A loop glutamate was the most distinctive residue of this site, approached by binder arginines from separate helices and flanked by a binder phenylalanine. It belonged to the target, a DUF6795 domain-containing protein from Pirellulaceae. Every structure and binding effect described here was predicted by computation, not measured.

The target sequence: MSNYARSMTFLWLLVPLSLAFTGCGGNDSGLYQVKGRLTHQGEPIAGMMIFFVPENTGEHPESYATTDDEGHFEMKVVSTPGVAPGKHTVYVQDPAAVQGGKTSTAKSYLAVLKKYGSEKKSTFTITVEEDMPDLELKLD

The starting design, an 87-residue minibinder: MSRIEFLRELFEELEKEDLNSESAREFKRKFREFLEILEKEGDKERKKAVKEMPEIIKEFLKELKKEGVNPEAMELLFEMYFLVKRL

The predicted pose of the binder on its target:
């Protein structure tokens, strides 16, 4: 949704930082938005932690999200929404492994955990070069 | 940024959270010591610390859940836990 439509008078006073960043150029674009939905064979996966580990961890930070009850997520670096540019290995984890509680017994949940449940096991990669506001993250 | 640098940024963000219990102060003290070990000590001391820290994080998560919900702090601790496991 464009900022112009929702913010006729106020926004003039509150359109500050986007202009400052456009003045810097290049690599200062920072993070790309990555929002989407996690699925396995078309089924949404709820309550699962997602990690994007950059190929060059010495240069770029990792990103993290947890899926909601409908499998939706938005990746962030620490507290800032977004994902660093480049190729990432995608892996997942169950919050119960850390905080306790019941692991889902859904077959799709367990299948995704088994195949993608650590950085070393996962062969799934994604390259981030632009905003991805409606990503379907298919972990089949 | 290196994994140790990223771990430090996660911890600095955690320190901004309003966590004032005695368990939180003790955890922060232990984790500061852990970061010093990672940066300054020999390989033997680092390996021992890396092996022990995940359980310390889990124990603090248990205490934090008893104290009330702080989702921002819990997410940071989840990230810290799995990052330490990969060191």
């Amino acid at each position: 949704m464009s900022n112009y439509a929702r913010s006729m008078t106020f926004l003039w006073l509150l359109v500050p930082l986007s202009l400052a960043f456009t003045g810097c150029g290049g690599n200062d674009s920072g993070l790309y938005q990555v929002k989407g939905r996690l699925t396995h064979q078309g089924e949404p996966i709820a309550g699962m932690m997602i990690f994007f580990v950059p190929e060059n961890t010495g240069e770029h930070p990792e990103s993290y999200a947890t899926t909601d009850d409908e499998g939706h997520f938005e990746m962030k670096v620490v507290s800032t929404p977004g994902v660093a540019p480049g190729k990432h290995t995608v892996y997942v984890q169950d919050p119960a492994a850390v905080q306790g509680g019941k692991t889902s017994t859904a077959k799709s949940y367990l299948a995704v955990l088994k195949k993608y449940g650590s950085e070393k096991k996962s062969t799934f990669t994604i390259t981030v070069e632009e905003d991805m506001p409606d990503l379907e993250l298919k972990l089949d | 940024m290196s994994r140790i640098e990223f771990l430090r940024e996660l911890f600095e963000e955690l320190e901004k959270e309003d966590l004032n219990s005695e368990s939180a102060r003790e955890f922060k003290r232990k984790f500061r010591e852990f970061l010093e070990i990672l940066e300054k000590e020999g390989d033997k001391e680092r390996k021992k610390a890396v092996k022990e820290m995940p359980e310390i994080i889990k124990e603090f998560l248990k205490e934090l859940k008893k104290e009330g919900v702080n989702p921002e702090a819990m997410e940071l601790l989840f990230e810290m836990y799995f990052l330490v496991k990969r060191l």

That glutamate was target Glu62, which together with target Glu119 formed salt bridges to binder Arg3 and Arg86. The binder's first helix ran past target Val78, and its third past Val98 and Gln99. Its fourth lay across the target strands bearing Met49, Phe51, Tyr64 and Tyr91. This design was the first baseline, the running best on which each round's edits were made.

## Round 1: Positions 10, 58, 75 and 76

Leu10Phe, Lys58Tyr, Glu75Asp and Leu76Asn together scored far below the baseline. Binder Leu10 and, marginally, Leu76 had met target Val78, Lys58 had rested on target Val98, and Glu75 had lain against target Tyr64 while pairing with Lys76. The variant could not be placed reliably on the target, so there were no new contacts to explain the loss.

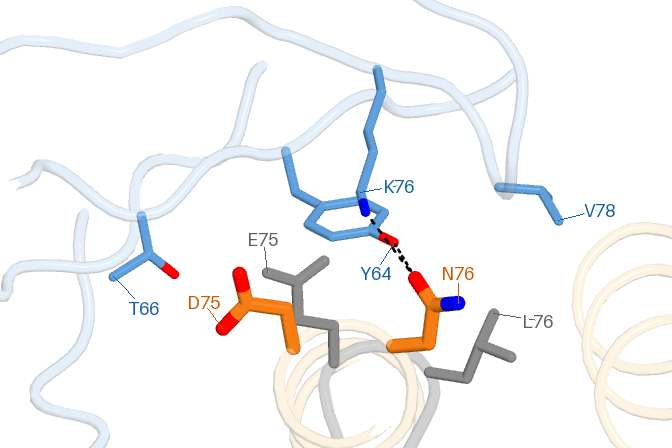
Glu75Asp and Leu76Asn, with old side chains in gray, new ones in orange, and target Tyr64, Thr66, Lys76 and Val78 in blue. Each close-up shows one of several predicted models, with close polar atoms joined by dashes; the text follows the consensus of the predictions, so the two can differ.

## Round 2: Positions 9, 10, 75 and 86

The combination of Glu9Asp, Leu10Ala, Glu75Asn and Arg86Lys ranked worse than the baseline. Binder Lys86 kept the salt bridges and the hydrogen bond to target Tyr91, but lacked arginine's packing against Tyr91 and Glu119. Asn75 gave up the charge pair with target Lys76, Ala10 drew back from target Val78, and position 9 stayed peripheral. Several small losses may have added up.

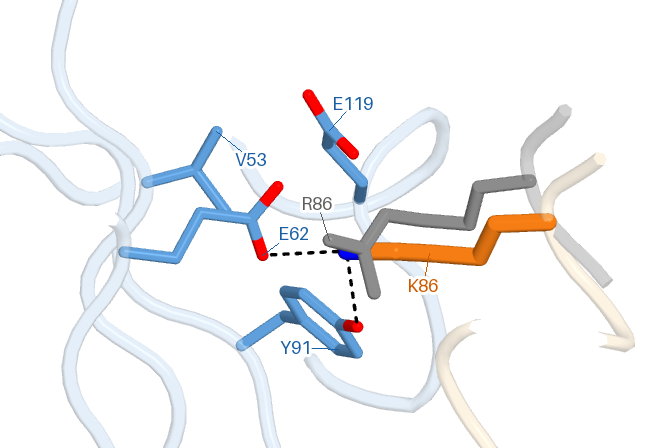
Arg86Lys beside target Val53, Glu62, Tyr91 and Glu119.

## Round 3: Positions 1, 3, 13 and 86

The calculation strongly disfavored Met1Thr, Arg3Lys, Glu13Gly and Arg86Met as a set. Binder Lys3 still paired with target Glu62 and Glu119, whereas neutral Met86 only leaned on Tyr91. Thr1 lost its hold on target Gly58 and Pro61, and Gly13 lost the hydrogen bond to target Ser79. Binder Glu79 also came close to target Glu62, a potentially repulsive meeting of like charges.

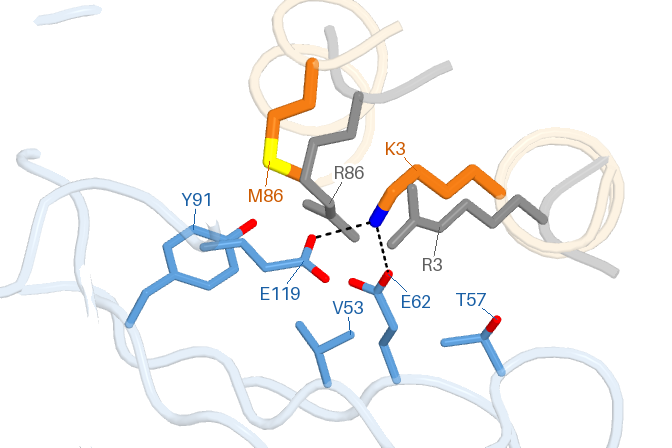
Arg86Met and Arg3Lys with target Glu62, Tyr91 and Glu119.

## Round 4: Positions 13, 58, 75 and 83

With Glu13Lys, Lys58Asn, Glu75His and Leu83Thr, the design came out far behind in the prediction. Binder Lys13 stayed on target Val78 but let go of Ser79, and His75 stayed on target Tyr64 without pairing with Lys76. Thr83 remained marginal. New links formed, from Asn58 to the backbone of target Val98 and from binder Glu72 to target Lys76, but apparently did not compensate.

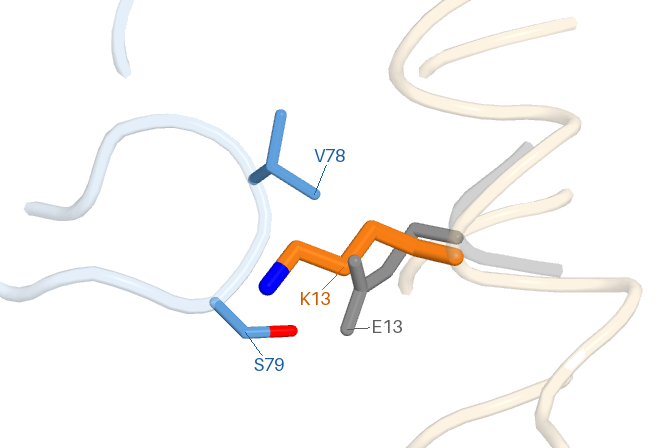
Glu13Lys next to target Val78 and Ser79.

## Round 5: Position 3

Arg3Glu alone ranked far worse than the baseline. The salt bridges to target Glu62 and Glu119 vanished, Glu3 found no lasting partner, and binder Arg86 lost its packing against target Tyr91. The likely reason was electrostatic, since the edit replaced a complementary charge with one that this acidic patch would repel.

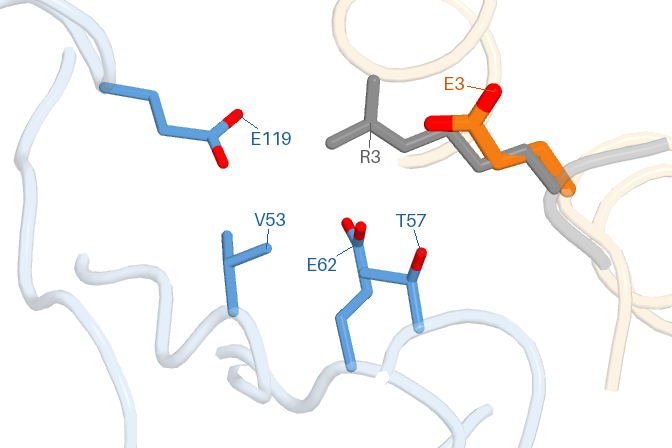
Arg3Glu with target Val53, Thr57, Glu62 and Glu119.

## Round 6: Positions 6, 74, 78 and 79

A variant carrying Phe6Glu, Met74Tyr, Phe78Ile and Glu79Gln scored far below the baseline. Binder Phe6 had covered target Pro61, Glu62 and Val78; Glu6 kept Pro61 and hydrogen-bonded to the Glu62 backbone, but left Val78. Ile78 retained target Met49 while losing Val98 and Gln99. Tyr74 settled against target Gln99, and Gln79 stayed on Tyr64. Lost aromatic packing was a plausible cause, though no edit was isolated.

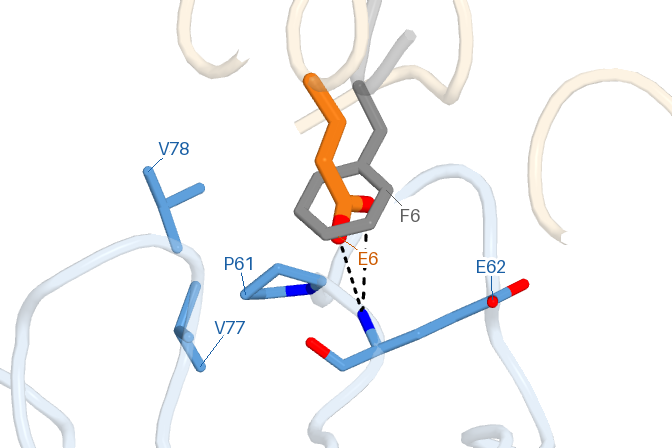
Phe6Glu among target Pro61, Glu62, Val77 and Val78.

## Round 7: Positions 1, 6, 58 and 82

Met1Glu, Phe6Leu, Lys58Arg and Phe82Met were strongly disfavored by the calculation. Binder Met82 kept target Phe51 and Gln93 and reached Tyr91, but lost the ring's contacts with Met49 and Val98. Arg58 stayed on target Val98. The binder's amino-terminal end also loosened, as Glu1 disengaged, Leu6 only grazed the target and Glu13 left target Ser79. Hydrophobicity alone may not have replaced the phenylalanines' shape.

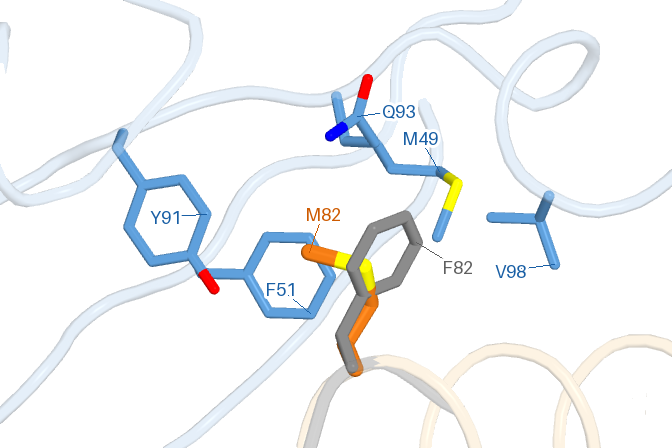
Phe82Met with target Met49, Phe51, Tyr91, Gln93 and Val98, the old binder superimposed on the new pose.

## Round 8: Positions 3, 76, 78 and 82

Arg3Trp, Leu76Ile, Phe78Met and Phe82Leu left the design far behind in the prediction. Neither Trp3 nor Ile76 held a contact, so the salt bridges from position 3 were gone. The binder shifted, bringing Met78 and Leu82 onto target Phe51 and Tyr64 while Phe6 left target Pro61 and Glu62. The effects of lost charge and altered packing could not be separated.

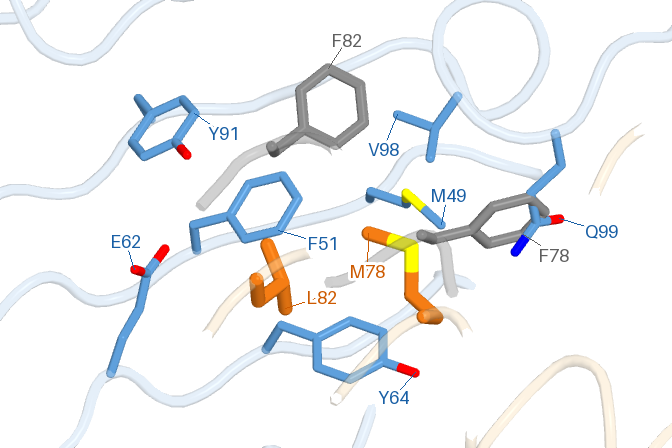
Phe78Met and Phe82Leu near target Met49, Phe51, Tyr64 and Val98.

## Round 9: Positions 3, 9, 10 and 82

Together, Arg3Tyr, Glu9Gln, Leu10Ala and Phe82Leu ranked worse than the baseline. In a shifted pose, binder Tyr3 lay along target Gly58, His60 and Pro61, Gln9 hydrogen-bonded to Ser79 and Thr80, and Ala10 still met Val78. Leu82 touched target Phe51 and Glu62 but abandoned Met49, Gln93 and Val98. The new loop contacts seemingly did not repay that loss and the missing Arg3 salt bridges.

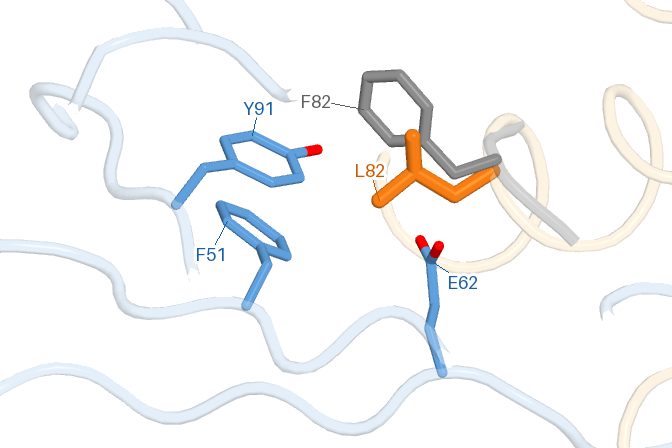
Phe82Leu with target Phe51, Glu62 and Tyr91, the old binder overlaid on the new pose.

## Round 10: Positions 6, 10, 81 and 82

Phe6Pro, Leu10Gly, Tyr81Glu and Phe82Glu scored far below the baseline. No trustworthy pose emerged, leaving only general chemistry as a guide. Proline and glycine probably destabilized the binder helix facing target Val78, while the glutamates put charge where rings had covered target Met49, Phe51 and Val98.

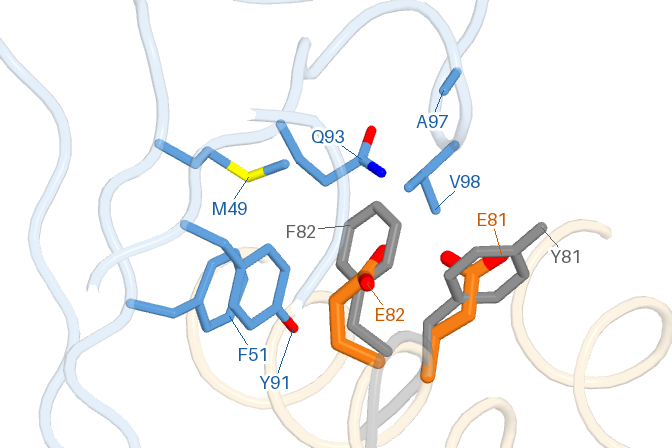
Phe82Glu and Tyr81Glu near target Met49, Phe51 and Val98, the variant laid onto the earlier design's pose.

## Round 11: Position 2

The single edit Ser2Leu came out behind in the prediction. Binder Ser2, in the opening loop, had brushed target Thr57 and Gly58, and leucine brushed only Thr57. So small a difference did not explain the result.

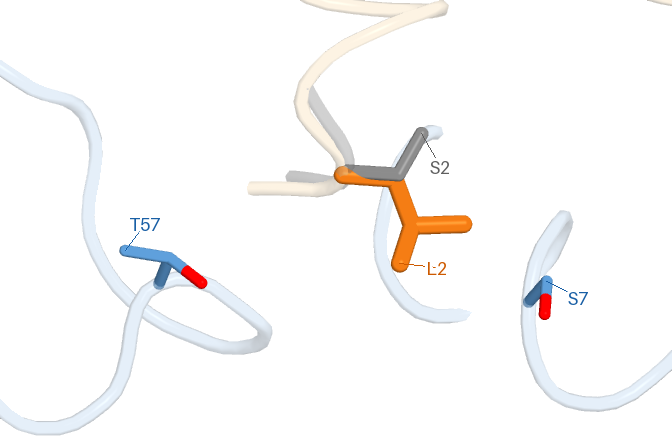
Ser2Leu with target Ser7 and Thr57, the old binder superimposed on the new pose.

## Round 12: Positions 6, 15, 64 and 79

The design with Phe6His, Glu15Lys, Leu64Phe and Glu79His ranked far worse than the baseline. Binder Phe6 had rested on target Pro61, Glu62 and Val78, and Glu79 on Tyr64, while Glu15 and Leu64 had no consistent target partner. The variant's placement was too uncertain to reveal which change mattered.

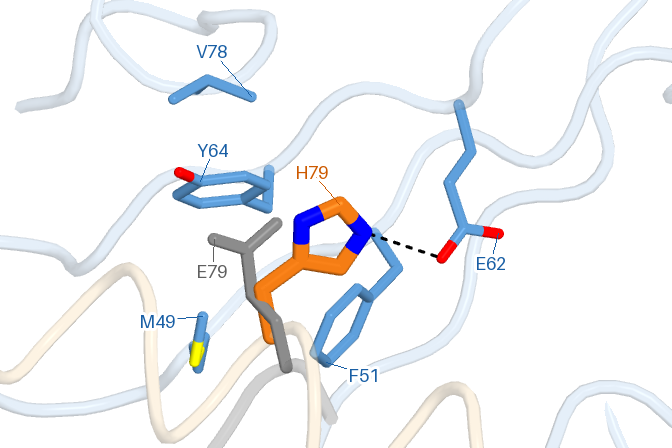
Glu79His with target Met49, Phe51, Glu62, Tyr64 and Val78.

## Round 13: Position 79

Glu79Asn scored above the baseline and was carried forward. Asparagine lay against target Tyr64, as glutamate had. Binder Glu75 gained a hydrogen bond to target Thr66 and Phe82 reached Pro95, although Phe6 slipped off target Pro61.

A shorter, neutral side chain may have eased repulsion near target Glu62 and let the fourth helix settle. Glutamine and histidine had also removed this charge, but only alongside other edits, so those rounds could not test the idea.

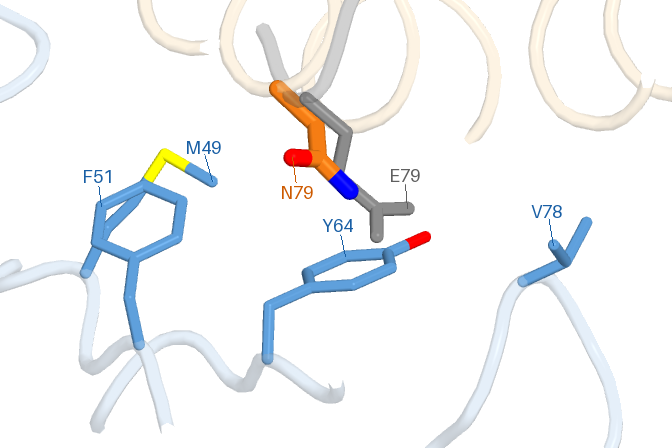
Glu79Asn with target Met49, Phe51, Tyr64 and Val78.

## Round 14: Positions 9, 61, 62 and 81

The calculation favored Glu9Ala, Leu61Ile, Lys62Arg and Tyr81Phe over the Asn79 baseline, and all four were kept. Binder Ile61 sat against target Gln99, where leucine had only skimmed Val98 and Gln99. Phe81 preserved the contact with target Val98 without the hydroxyl. Ala9 and Arg62 remained at the fringes of target Val78 and Gln99, respectively. Closer packing at position 61 may have helped, but the credit belonged to the group.

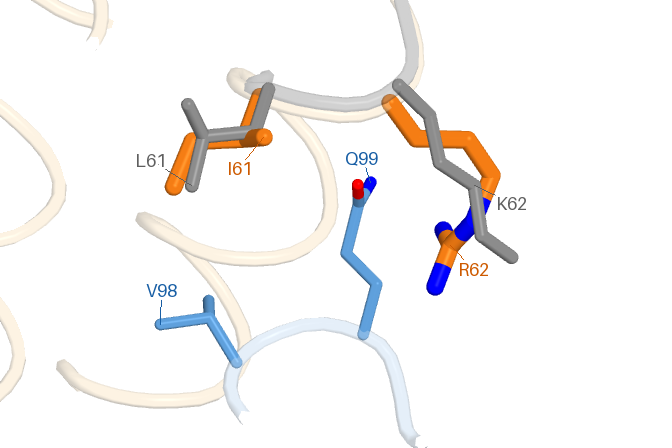
Leu61Ile and Lys62Arg beside target Val98 and Gln99.

## Round 15: Position 83

Leu83Ile ranked worse than the updated baseline. Binder Leu83 had made glancing contact with target Glu62, and isoleucine made none that persisted. Branching nearer the backbone may have suited the helix less well, but the contacts offered little explanation.

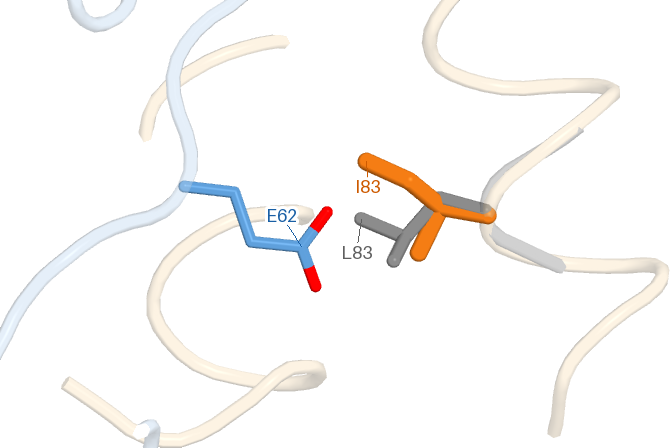
Leu83Ile near target Glu62.

## Round 16: Position 30

Lys30Leu scored about level with the baseline and was not retained. The position lay on the binder's second helix, and neither side chain engaged the target, consistent with the lack of change.

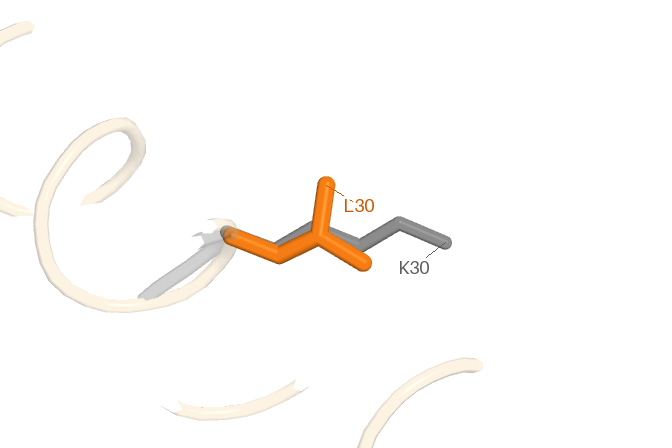
Lys30Leu, with no target residue near enough to be drawn.

## Round 17: Position 86

Arg86Ile was disfavored by the calculation. Binder Arg86 had bridged to target Glu62 and Glu119 while hydrogen-bonding to and resting on Tyr91; isoleucine only grazed Tyr91 and Glu119. Added packing of binder Arg3 on target Glu62 and of Phe78 on target Gln99 did not offset this. The site appeared to need a long, positively charged side chain.

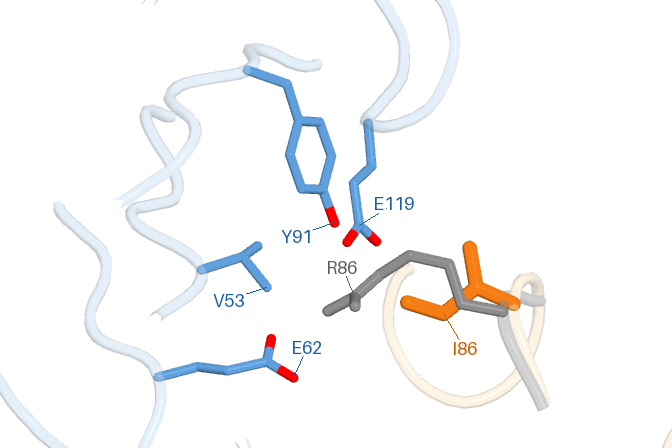
Arg86Ile with target Val53, Glu62, Tyr91 and Glu119.

## The final design and the target's preferences

The best design was that of round 14, carrying Glu9Ala, Leu61Ile, Lys62Arg, Glu79Asn and Tyr81Phe. It ranked far better than the start, and its interface was predicted with confidence.

The final sequence: MSRIEFLRALFEELEKEDLNSESAREFKRKFREFLEILEKEGDKERKKAVKEMPEIIKEFIRELKKEGVNPEAMELLFNMFFLVKRL

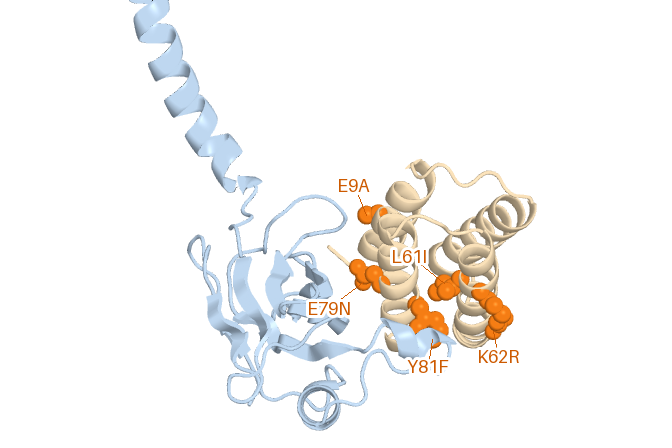
The whole final complex, with the target in pale blue, the binder in pale orange and the side chains that differ from the start as orange spheres.

The predictions favored arginines at binder positions 3 and 86, facing target Glu62 and Glu119, with Arg86 also engaging Tyr91. They preferred neutral asparagine to glutamate at position 79, against target Tyr64. Single edits supported each of these choices.

The case for the remaining contacts rested on grouped edits and was less certain. Favored designs kept binder Phe78 and Phe82 over the target surface formed by Met49, Phe51, Pro95 and Val98, an aromatic ring at position 81 beside Val98, and Phe6 and Leu10 against target Val78. Around the rim, binder Met1 met the target's Thr57 to Pro61 loop, Glu13 hydrogen-bonded to target Ser79, Glu75 engaged target Thr66 and Lys76, and Lys58, Ile61 and Lys65 lined target Val98 and Gln99.

The predictions disfavored reversing the charge at position 3, replacing Arg86 with a hydrophobic residue, and every combination that replaced Phe6, Phe78 or Phe82. Even Ser2Leu and Leu83Ile came out behind, so a light contact was no guarantee that a position was free to change.